# Tuning a minibinder for a flagellar protein, side chain by side chain

The target is a bacterial flagellar basal-body/hook protein C-terminal domain-containing protein, possibly just one domain of it.

Target sequence: MIMATTLDHAFKVNTSGIITQRVKMTTIAENLANLMTLKDEETGLPYQKKYVTFEATGDGVRVSDIGRSTDPFARYFDPAAPQSDENGYFYLPNVDMPSEMVNLKYTEVMFEVNSNAFKLTKQMYQTATELMK

The starting minibinder, 86 residues long: MSLRLEVFIAGILAANTGDKKVMQEALDILKKAKDDPDLLKNKPKAVKKTLDDLEDVIKKALKDPSNADDLKKIKKKAIKYIDEVI

The two are predicted to dock like this:
Amino acid sequence: MIMATTLDHAFKVNTSGIITQRVKMTTIAENLANLMTLKDEETGLPYQKKYVTFEATGDGVRVSDIGRSTDPFARYFDPAAPQSDENGYFYLPNVDMPSEMVNLKYTEVMFEVNSNAFKLTKQMYQTATELMK
Amino acid sequence: MSLRLEVFIAGILAANTGDKKVMQEALDILKKAKDDPDLLKNKPKAVKKTLDDLEDVIKKALKDPSNADDLKKIKKKAIKYIDEVI
Repeated sequence: MIMATTLDHAFKVNTSGIITQRVKMTTIAENLANLMTLKDEETGLPYQKKYVTFEATGDGVRVSDIGRSTDPFARYFDPAAPQSDENGYFYLPNVDMPSEMVNLKYTEVMFEVNSNAFKLTKQMYQTATELMK
Repeated sequence: MSLRLEVFIAGILAANTGDKKVMQEALDILKKAKDDPDLLKNKPKAVKKTLDDLEDVIKKALKDPSNADDLKKIKKKAIKYIDEVI
């Protein structure tokens, strides 16, 4: 009974971690997929980097917001590029590819950590309930 | 980097660069991925179909890497793939 209550809290913590890391991975993946999206159909501007904010709960974490970065768009000079303006510049999303790739890898590691912890907690819970039979 | 993320990144790089060498590298990675049981464990039929579709679109794009519609399809399938394996 007492061990089962402690394991229930652990389930909630691990589950919240899995859910929030999945949202973060999906957001980073969308940023990477849109690195060259020069015109977002919703805004008419280059794709704006998505970011996720989190807030603590009593039993873990949750996603509080998924927002768009207002950082300046990247500017590149290439007068030969068909997307360039009359001054020879084109604008790219405010996504930094090396940073997003590092963040994607880190988030994948954290997702696996939470998934492994959840699996262990589930096995411990199953063992405890069988011992109580 | 896991094979799961390697497939996604390869697809995105192929689409973003339109480079035949990058597309061929992506196809090589996809060949390994189709036989990996860890990628197929949660949604085996869906993931296998999405990997086949991704491979087919990249092969089509190799014939004409400047075709913007094919590059968009690669991105769409890569996003679908990563969403299915996470």

The site is mostly helical. One stretch of the target supplies R22, M25, T26, A29, E30, L32 and A33, followed by a loop with L35, M36, T37 and E41. Another supplies M97, M101, L104, K105, E108, F111 and E112. The binder meets this mix of greasy and charged residues mainly with helix 1, helix 4 and its two ends.

Every structure and every effect on binding here is a computer prediction, and none has been measured. All mutations are in the binder, and each variant is built on, and compared with, the best design so far.

## 1. What does an aromatic ring do at position 5?

L5→F replaces a helix 1 leucine that rests against the target's L104 and E108. Predicted affinity is lower, and the starting design stays. The variant has no reliable docked position, so its contacts are unknown. A rigid ring may fit this spot less well than leucine.

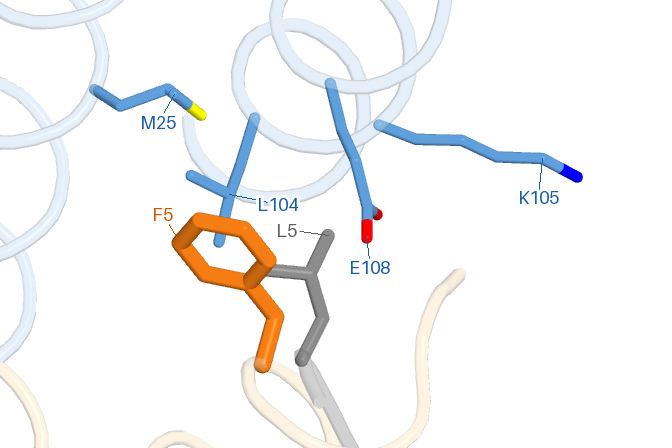
L5→F near the target's M25, L104, K105 and E108, with the old side chain gray, the new one orange and target residues blue, as in all the close-ups. Each close-up shows one of several predicted models, with close polar atoms joined by dashes; the text counts only contacts that most of the models share.

## 2. How does arginine compare with serine at the N-terminus?

S2→R changes a loop residue that hydrogen-bonds to the target's E108. The mutation is predicted to weaken binding and is dropped. No dependable complex emerges. Arginine could in principle pair with glutamate, but it may be too long to replace serine's close-range bond, and the target's positive K105 is nearby.

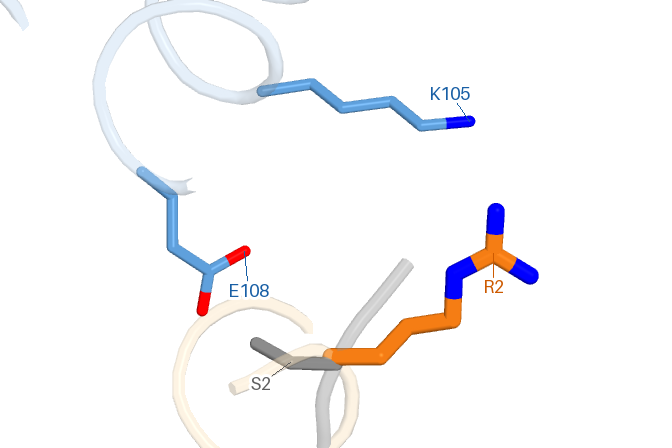
S2→R, laid onto the earlier design's pose, with the target's K105 and E108.

## 3. What happens with methionine at position 9?

I9→M alters a helix 1 residue lying against the target's M101. Predicted affinity is much higher, making this the best design so far.

M9 still touches M101. Elsewhere, the binder's K72 gains a salt bridge to the target's E41, while the binder's L13 mostly leaves the target's M97. Methionine is unbranched and flexible, and may let the helix settle more comfortably on this hydrophobic surface.

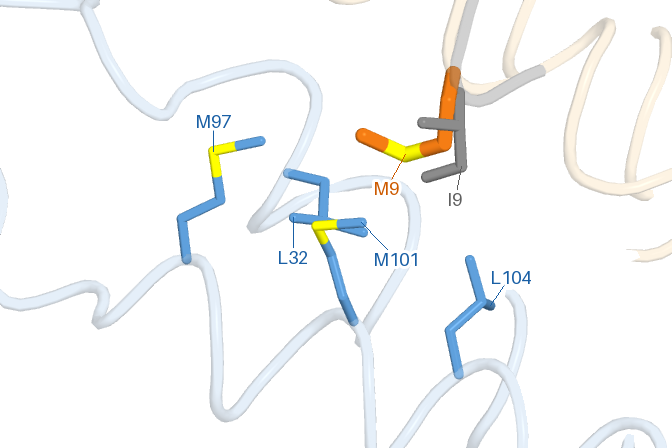
I9→M with the target's L32, M97, M101 and L104.

## 4. How does tyrosine fare at position 5?

L5→Y replaces a leucine that now contacts the target's L104, K105 and E108. Predicted affinity falls, so leucine stays.

Y5 keeps those neighbors, reaches the target's M101 and hydrogen-bonds to E108. Binder residues N16, I79 and D83 also find new contacts. However, the binder loses the bonds from its S2 to E108, its R4 to E112 and its N16 to the L32 backbone. The ring seems to shift the whole interface, at a cost the new contacts do not repay.

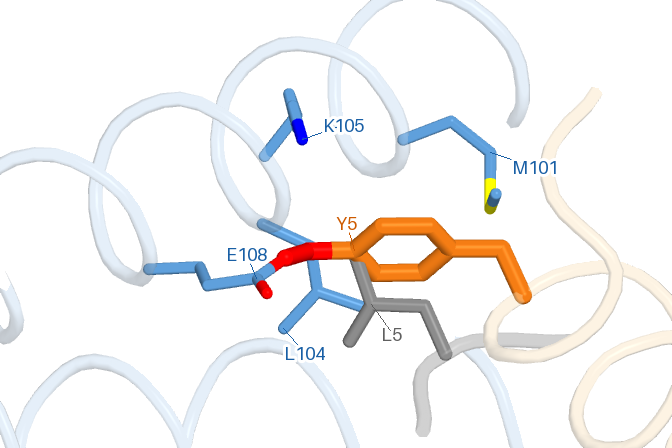
L5→Y with the target's M101, L104, K105 and E108.

## 5. What does a longer amide do at position 16?

N16→Q adds a methylene to a helix 1 residue that hydrogen-bonds to the target's L32 backbone and leans on its M36. This is predicted to weaken binding sharply, and N16 is kept. The variant cannot be placed with confidence. A backbone partner has little freedom to move, so the longer amide probably overshoots it.

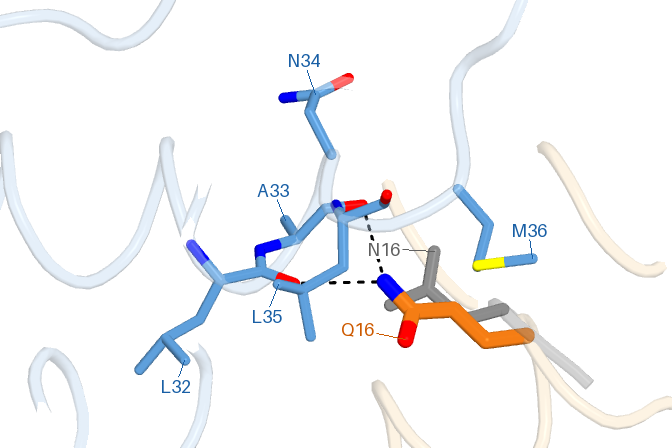
N16→Q beside the target's L32, A33, N34, L35 and M36.

## 6. What comes of changing positions 5, 13 and 72 together?

In L5→I + L13→E + K72→R, the original leucines sit against the target's L104, K105 and E108 (L5) and graze its M97 (L13), while K72 pairs with its E41. Predicted affinity is far lower, and all three mutations are discarded.

There is no trustworthy pose to inspect. Different branching at position 5, a charge near a methionine or a reshaped salt bridge could each matter, and the variant cannot separate them.

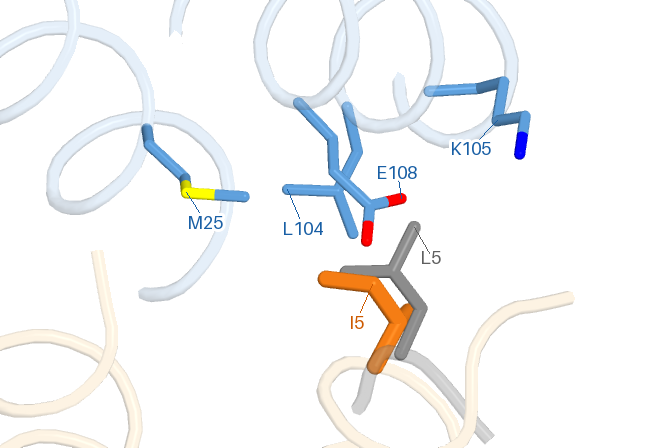
L5→I with the target's M25, L104, K105 and E108.

## 7. Does length matter at position 75?

K75→N shortens a helix 4 lysine that lies on the target's A33 and hydrogen-bonds to its backbone. Predicted affinity drops steeply, so the lysine remains. The docking becomes uncertain. Asparagine can donate a hydrogen bond too, but probably lacks the reach, along with the carbon chain that covers the alanine.

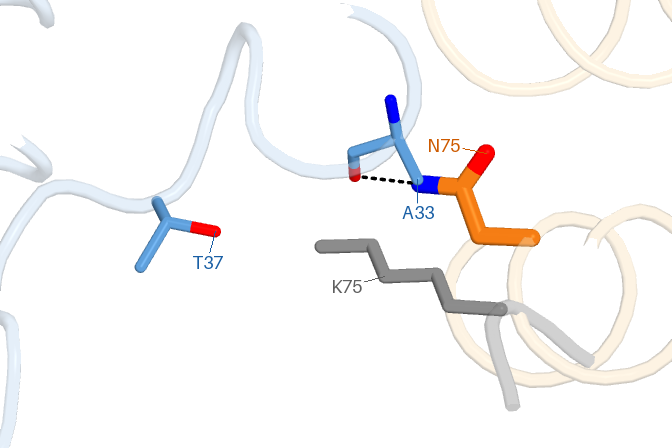
K75→N with the target's A33 and T37.

## 8. What about new side chains at 16, 75 and 83?

N16→I + K75→F + D83→E changes the binder's contacts with the target's L32 and M36 (N16), A33 (K75) and R22 (D83, through a salt bridge and a backbone hydrogen bond). The combination is predicted to weaken binding greatly and is set aside.

No convincing complex forms in the prediction. Neither isoleucine nor phenylalanine has a side chain that can hydrogen-bond to the target's backbone, a plausible cause, though no single mutation can be blamed.

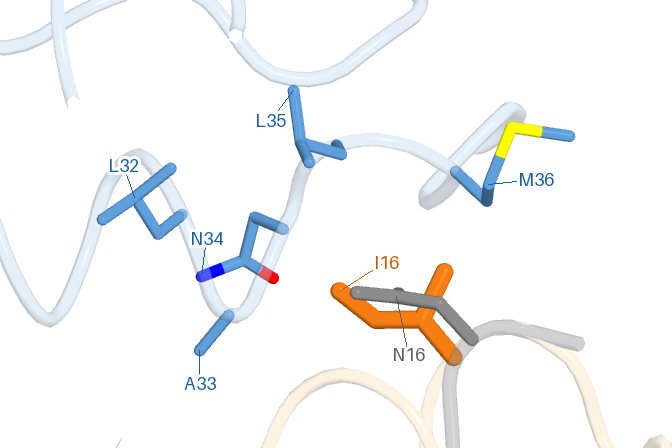
N16→I, laid onto the earlier design's pose, with the target's L32, A33, N34, L35 and M36.

## 9. How does a positive charge behave at position 5?

L5→K puts lysine where leucine meets the target's L104, K105 and E108. The result is a much lower predicted affinity, and L5 is retained. The variant's placement is unresolved. Any attraction to E108 may be outweighed by a charge crowded against L104 and K105. Together with the aromatic variants, this suggests a preference for a medium-sized nonpolar residue.

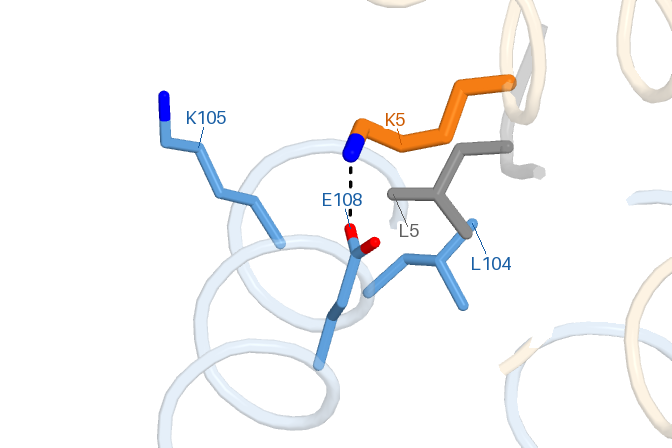
L5→K with the target's L104, K105 and E108.

## 10. Acid or amide at position 83?

D83→Q neutralizes a helix 4 residue that has a salt bridge and a backbone hydrogen bond with the target's R22. It is predicted to strengthen binding, and becomes the best design so far.

Q83 gives up the salt bridge, keeps the backbone bond and hydrogen-bonds to the target's T26. The binder's N16 also bonds to the target's A33 backbone, and its I86 meets E108. An exposed salt bridge is often worth little, so a well-placed neutral bond may be the better trade.

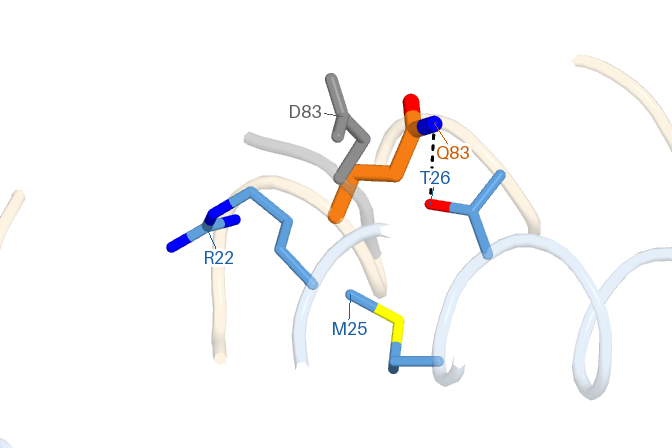
D83→Q with the target's R22, M25 and T26.

## 11. Arginine or lysine at position 4?

R4→K swaps the helix 1 residue that forms a salt bridge with the target's E108. Predicted affinity is essentially unchanged, and R4 stays. K4 makes the same bridge, suggesting that either positive side chain serves.

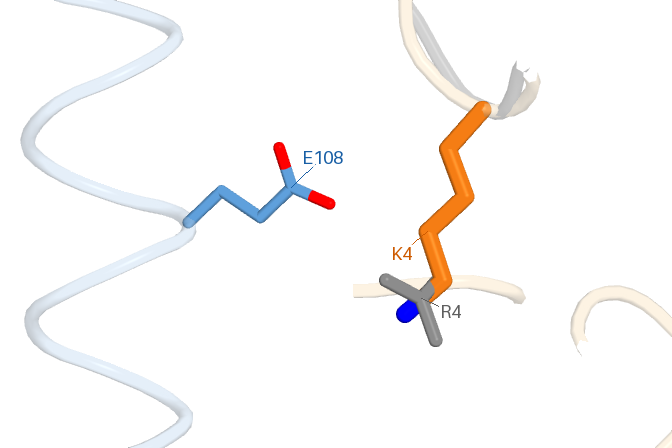
R4→K with the target's E108.

## 12. Does branching matter at the C-terminus?

I86→L changes the binder's last residue, which sits against the target's E108 and F111. Predicted affinity barely moves, so the mutation is not adopted here. L86 keeps E108 and trades F111 for the target's M25, apparently an even exchange of hydrophobic contacts.

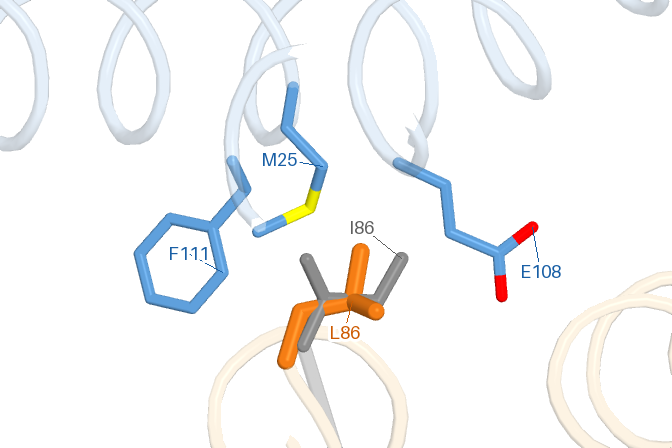
I86→L with the target's M25, E108 and F111.

## 13. What does tyrosine do at position 83?

Q83→Y replaces the glutamine bonded to the target's T26 and, through the backbone, R22. Predicted affinity is lower, and Q83 is kept.

Y83 holds the backbone bond and lies against R22, but misses T26. Farther off, the binder's M9 leaves the target's L32, and its N16 loses bonds to the A33 and M36 backbone. Like aspartate, tyrosine lacks the T26 bond, which may be glutamine's advantage.

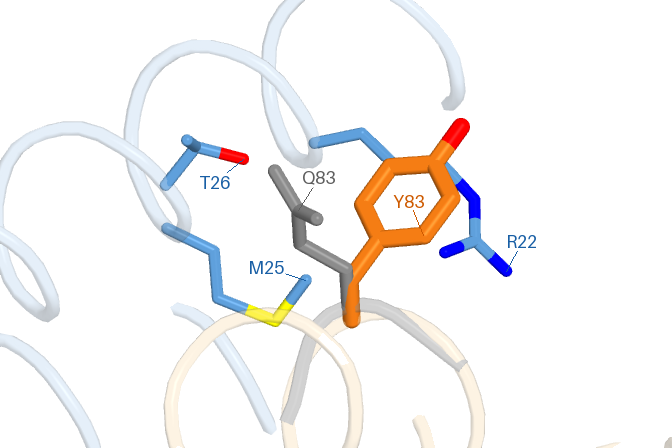
Q83→Y with the target's R22, M25 and T26.

## 14. What do three hydrophobic swaps add up to?

L13→M + L39→I + I86→L changes L13 in helix 1 and L39 in a loop, neither in steady contact with the target, plus I86, which touches the target's E108 and F111. Predicted affinity rises, and all three carry forward in the new best design so far.

M13 just brushes the target's M97, I39 makes no lasting contact, and L86 spans the target's M25, E108 and F111. Meanwhile, the binder's N16 loses its bonds to the A33 and M36 backbone, and its K75 loses one to T37. These contacts do not clearly explain the gain. I86→L alone was neutral, so the other mutations or the combination presumably matter.

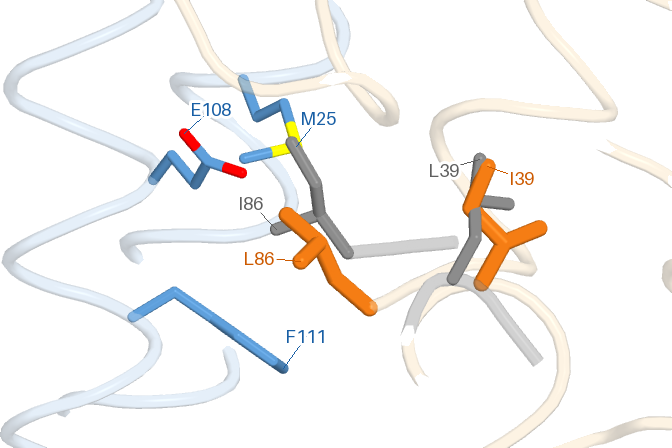
I86→L and L39→I, with the target's M25, E108 and F111.

## 15. Lysine or arginine at position 43?

K43→R changes a loop residue close to the target's similarly charged R22. Predicted affinity stays about level, and K43 remains. R43 is also positive and also near R22, so any repulsion probably persists.

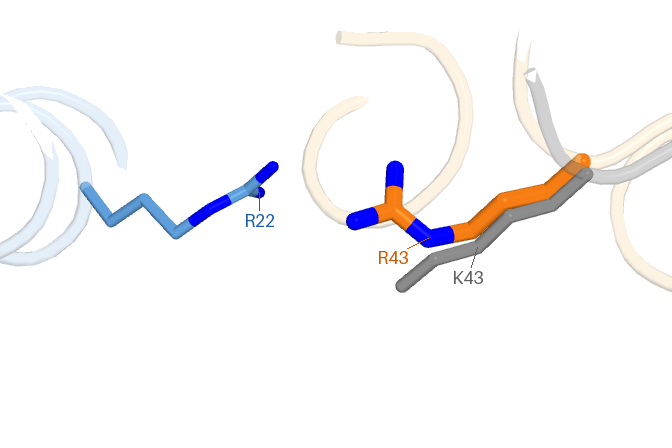
K43→R with the target's R22.

## 16. How does lysine fare at the C-terminus?

L86→K replaces the leucine nestled among the target's M25, E108 and F111. This is predicted to weaken binding substantially, so L86 stays.

K86 still touches F111 and gains a salt bridge to the target's E112, but leaves M25 and E108. Since isoleucine and leucine perform alike here, hydrophobic packing seems to be worth more than the added ion pair.

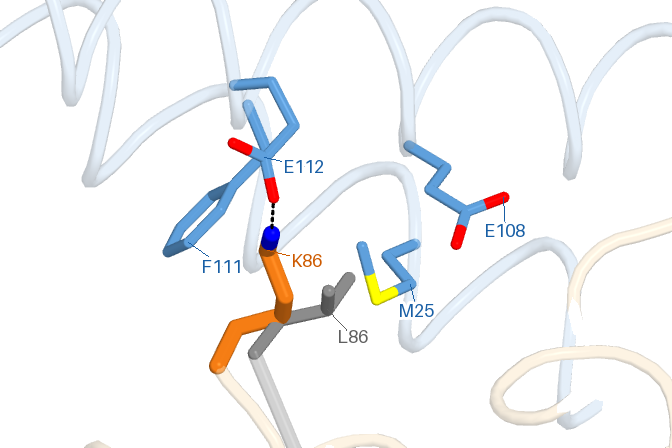
L86→K with the target's M25, E108, F111 and E112.

## 17. What follows from changing three basic residues?

R4→H + K72→R + K75→V alters the binder's salt bridges to the target's E108 and E112 (R4) and E41 (K72), and its packing and backbone bond at A33 (K75). Predicted affinity is much lower, and none of the mutations is kept.

The prediction settles on no firm pose. Histidine is mostly uncharged, and valine cannot supply lysine's hydrogen bond. That fits the K75→N result, but the individual effects are unknown, and K72→R is never tested alone.

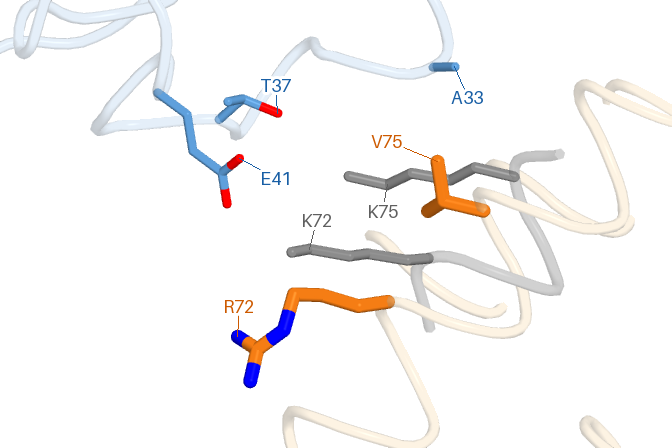
K75→V and K72→R with the target's A33, T37 and E41.

## 18. What does a larger residue do in helix 3?

V57→L enlarges a residue with no persistent target contact. Predicted affinity is about the same, and V57 is retained. L57 also stays clear of the target. The binder's K43 is no longer close to the target's R22, without apparent benefit.

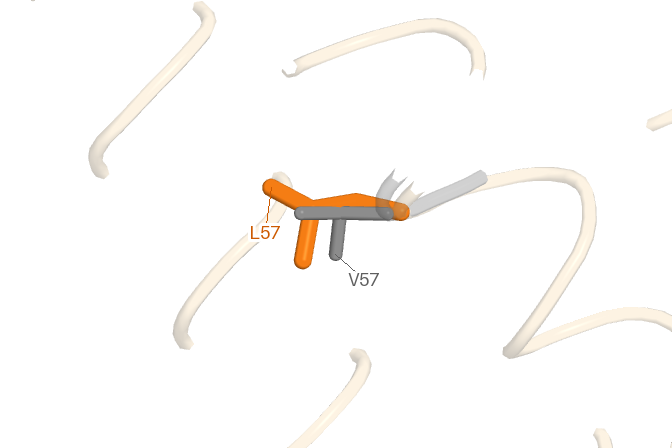
V57→L, with no target residue near enough to draw.

## 19. Glutamate or aspartate at position 84?

E84→D shortens a helix 4 residue that does not regularly touch the target. There is no appreciable change in predicted affinity, so E84 stays. D84 is likewise out of contact, and although the binder's Q83 now touches the target's M25, that seems to add little.

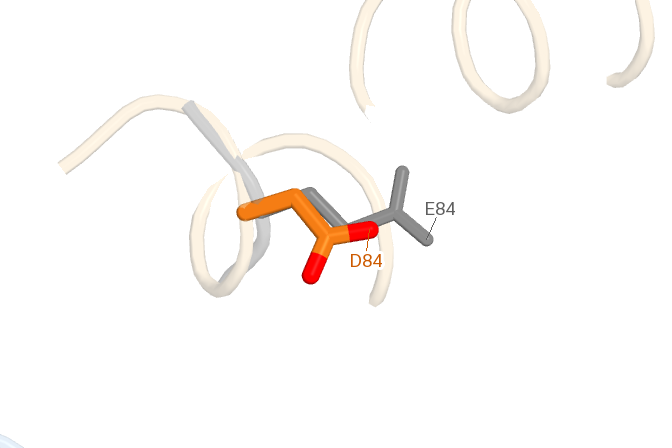
E84→D, with no target residue in drawing range.

## The resulting design and the target's preferences

The best design overall is variant 14, carrying I9→M + L13→M + L39→I + D83→Q + I86→L. Its predicted affinity is far higher than the starting design's, and its interface is modelled with confidence.

Final sequence: MSLRLEVFMAGIMAANTGDKKVMQEALDILKKAKDDPDILKNKPKAVKKTLDDLEDVIKKALKDPSNADDLKKIKKKAIKYIQEVL

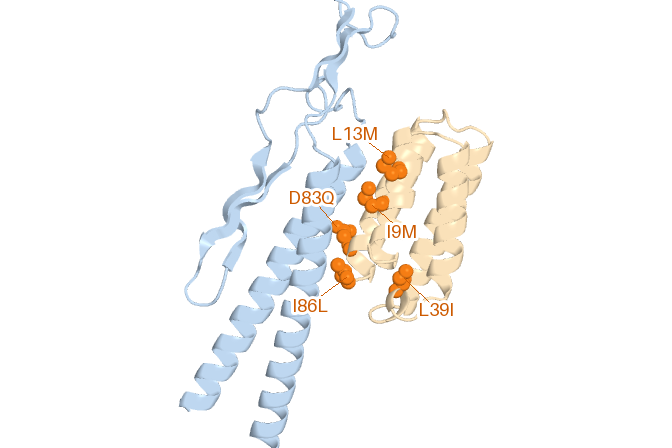
The whole final complex, with the target pale blue, the binder pale orange and side chains that differ from the start as orange spheres.

The predictions favor a hydrophobic face on helix 1. The binder's L5, F8, M9 and I12 cover the target's A29, L32, A33, M101 and L104. Leucine is the best residue tried at position 5, and flexible methionine at position 9 gives the largest predicted gain. At the other end, the binder's I79, I82 and L86 cover the target's A29, E30, M25 and F111, with either leucine or isoleucine suiting position 86. F8, I12, I79 and I82 are never varied, so their importance is inferred from contacts alone.

Around that face, the predictions favor polar side chains with the right reach: the binder's S2 for the target's E108, N16 for the L32 backbone, K75 for the A33 backbone and Q83 for T26. Arginine or lysine at position 4 pairs with the target's E108, and the binder's K72 pairs with E41. Conservative swaps at binder positions 43, 57 and 84 make little difference.

The predictions argue against aromatic rings at binder positions 5 and 83, lysine at 5 or 86, arginine at 2, a longer amide at 16 and a short side chain at 75. On this target, a new salt bridge or hydrogen bond looks like a poor bargain when it disturbs packing or bonds that already fit.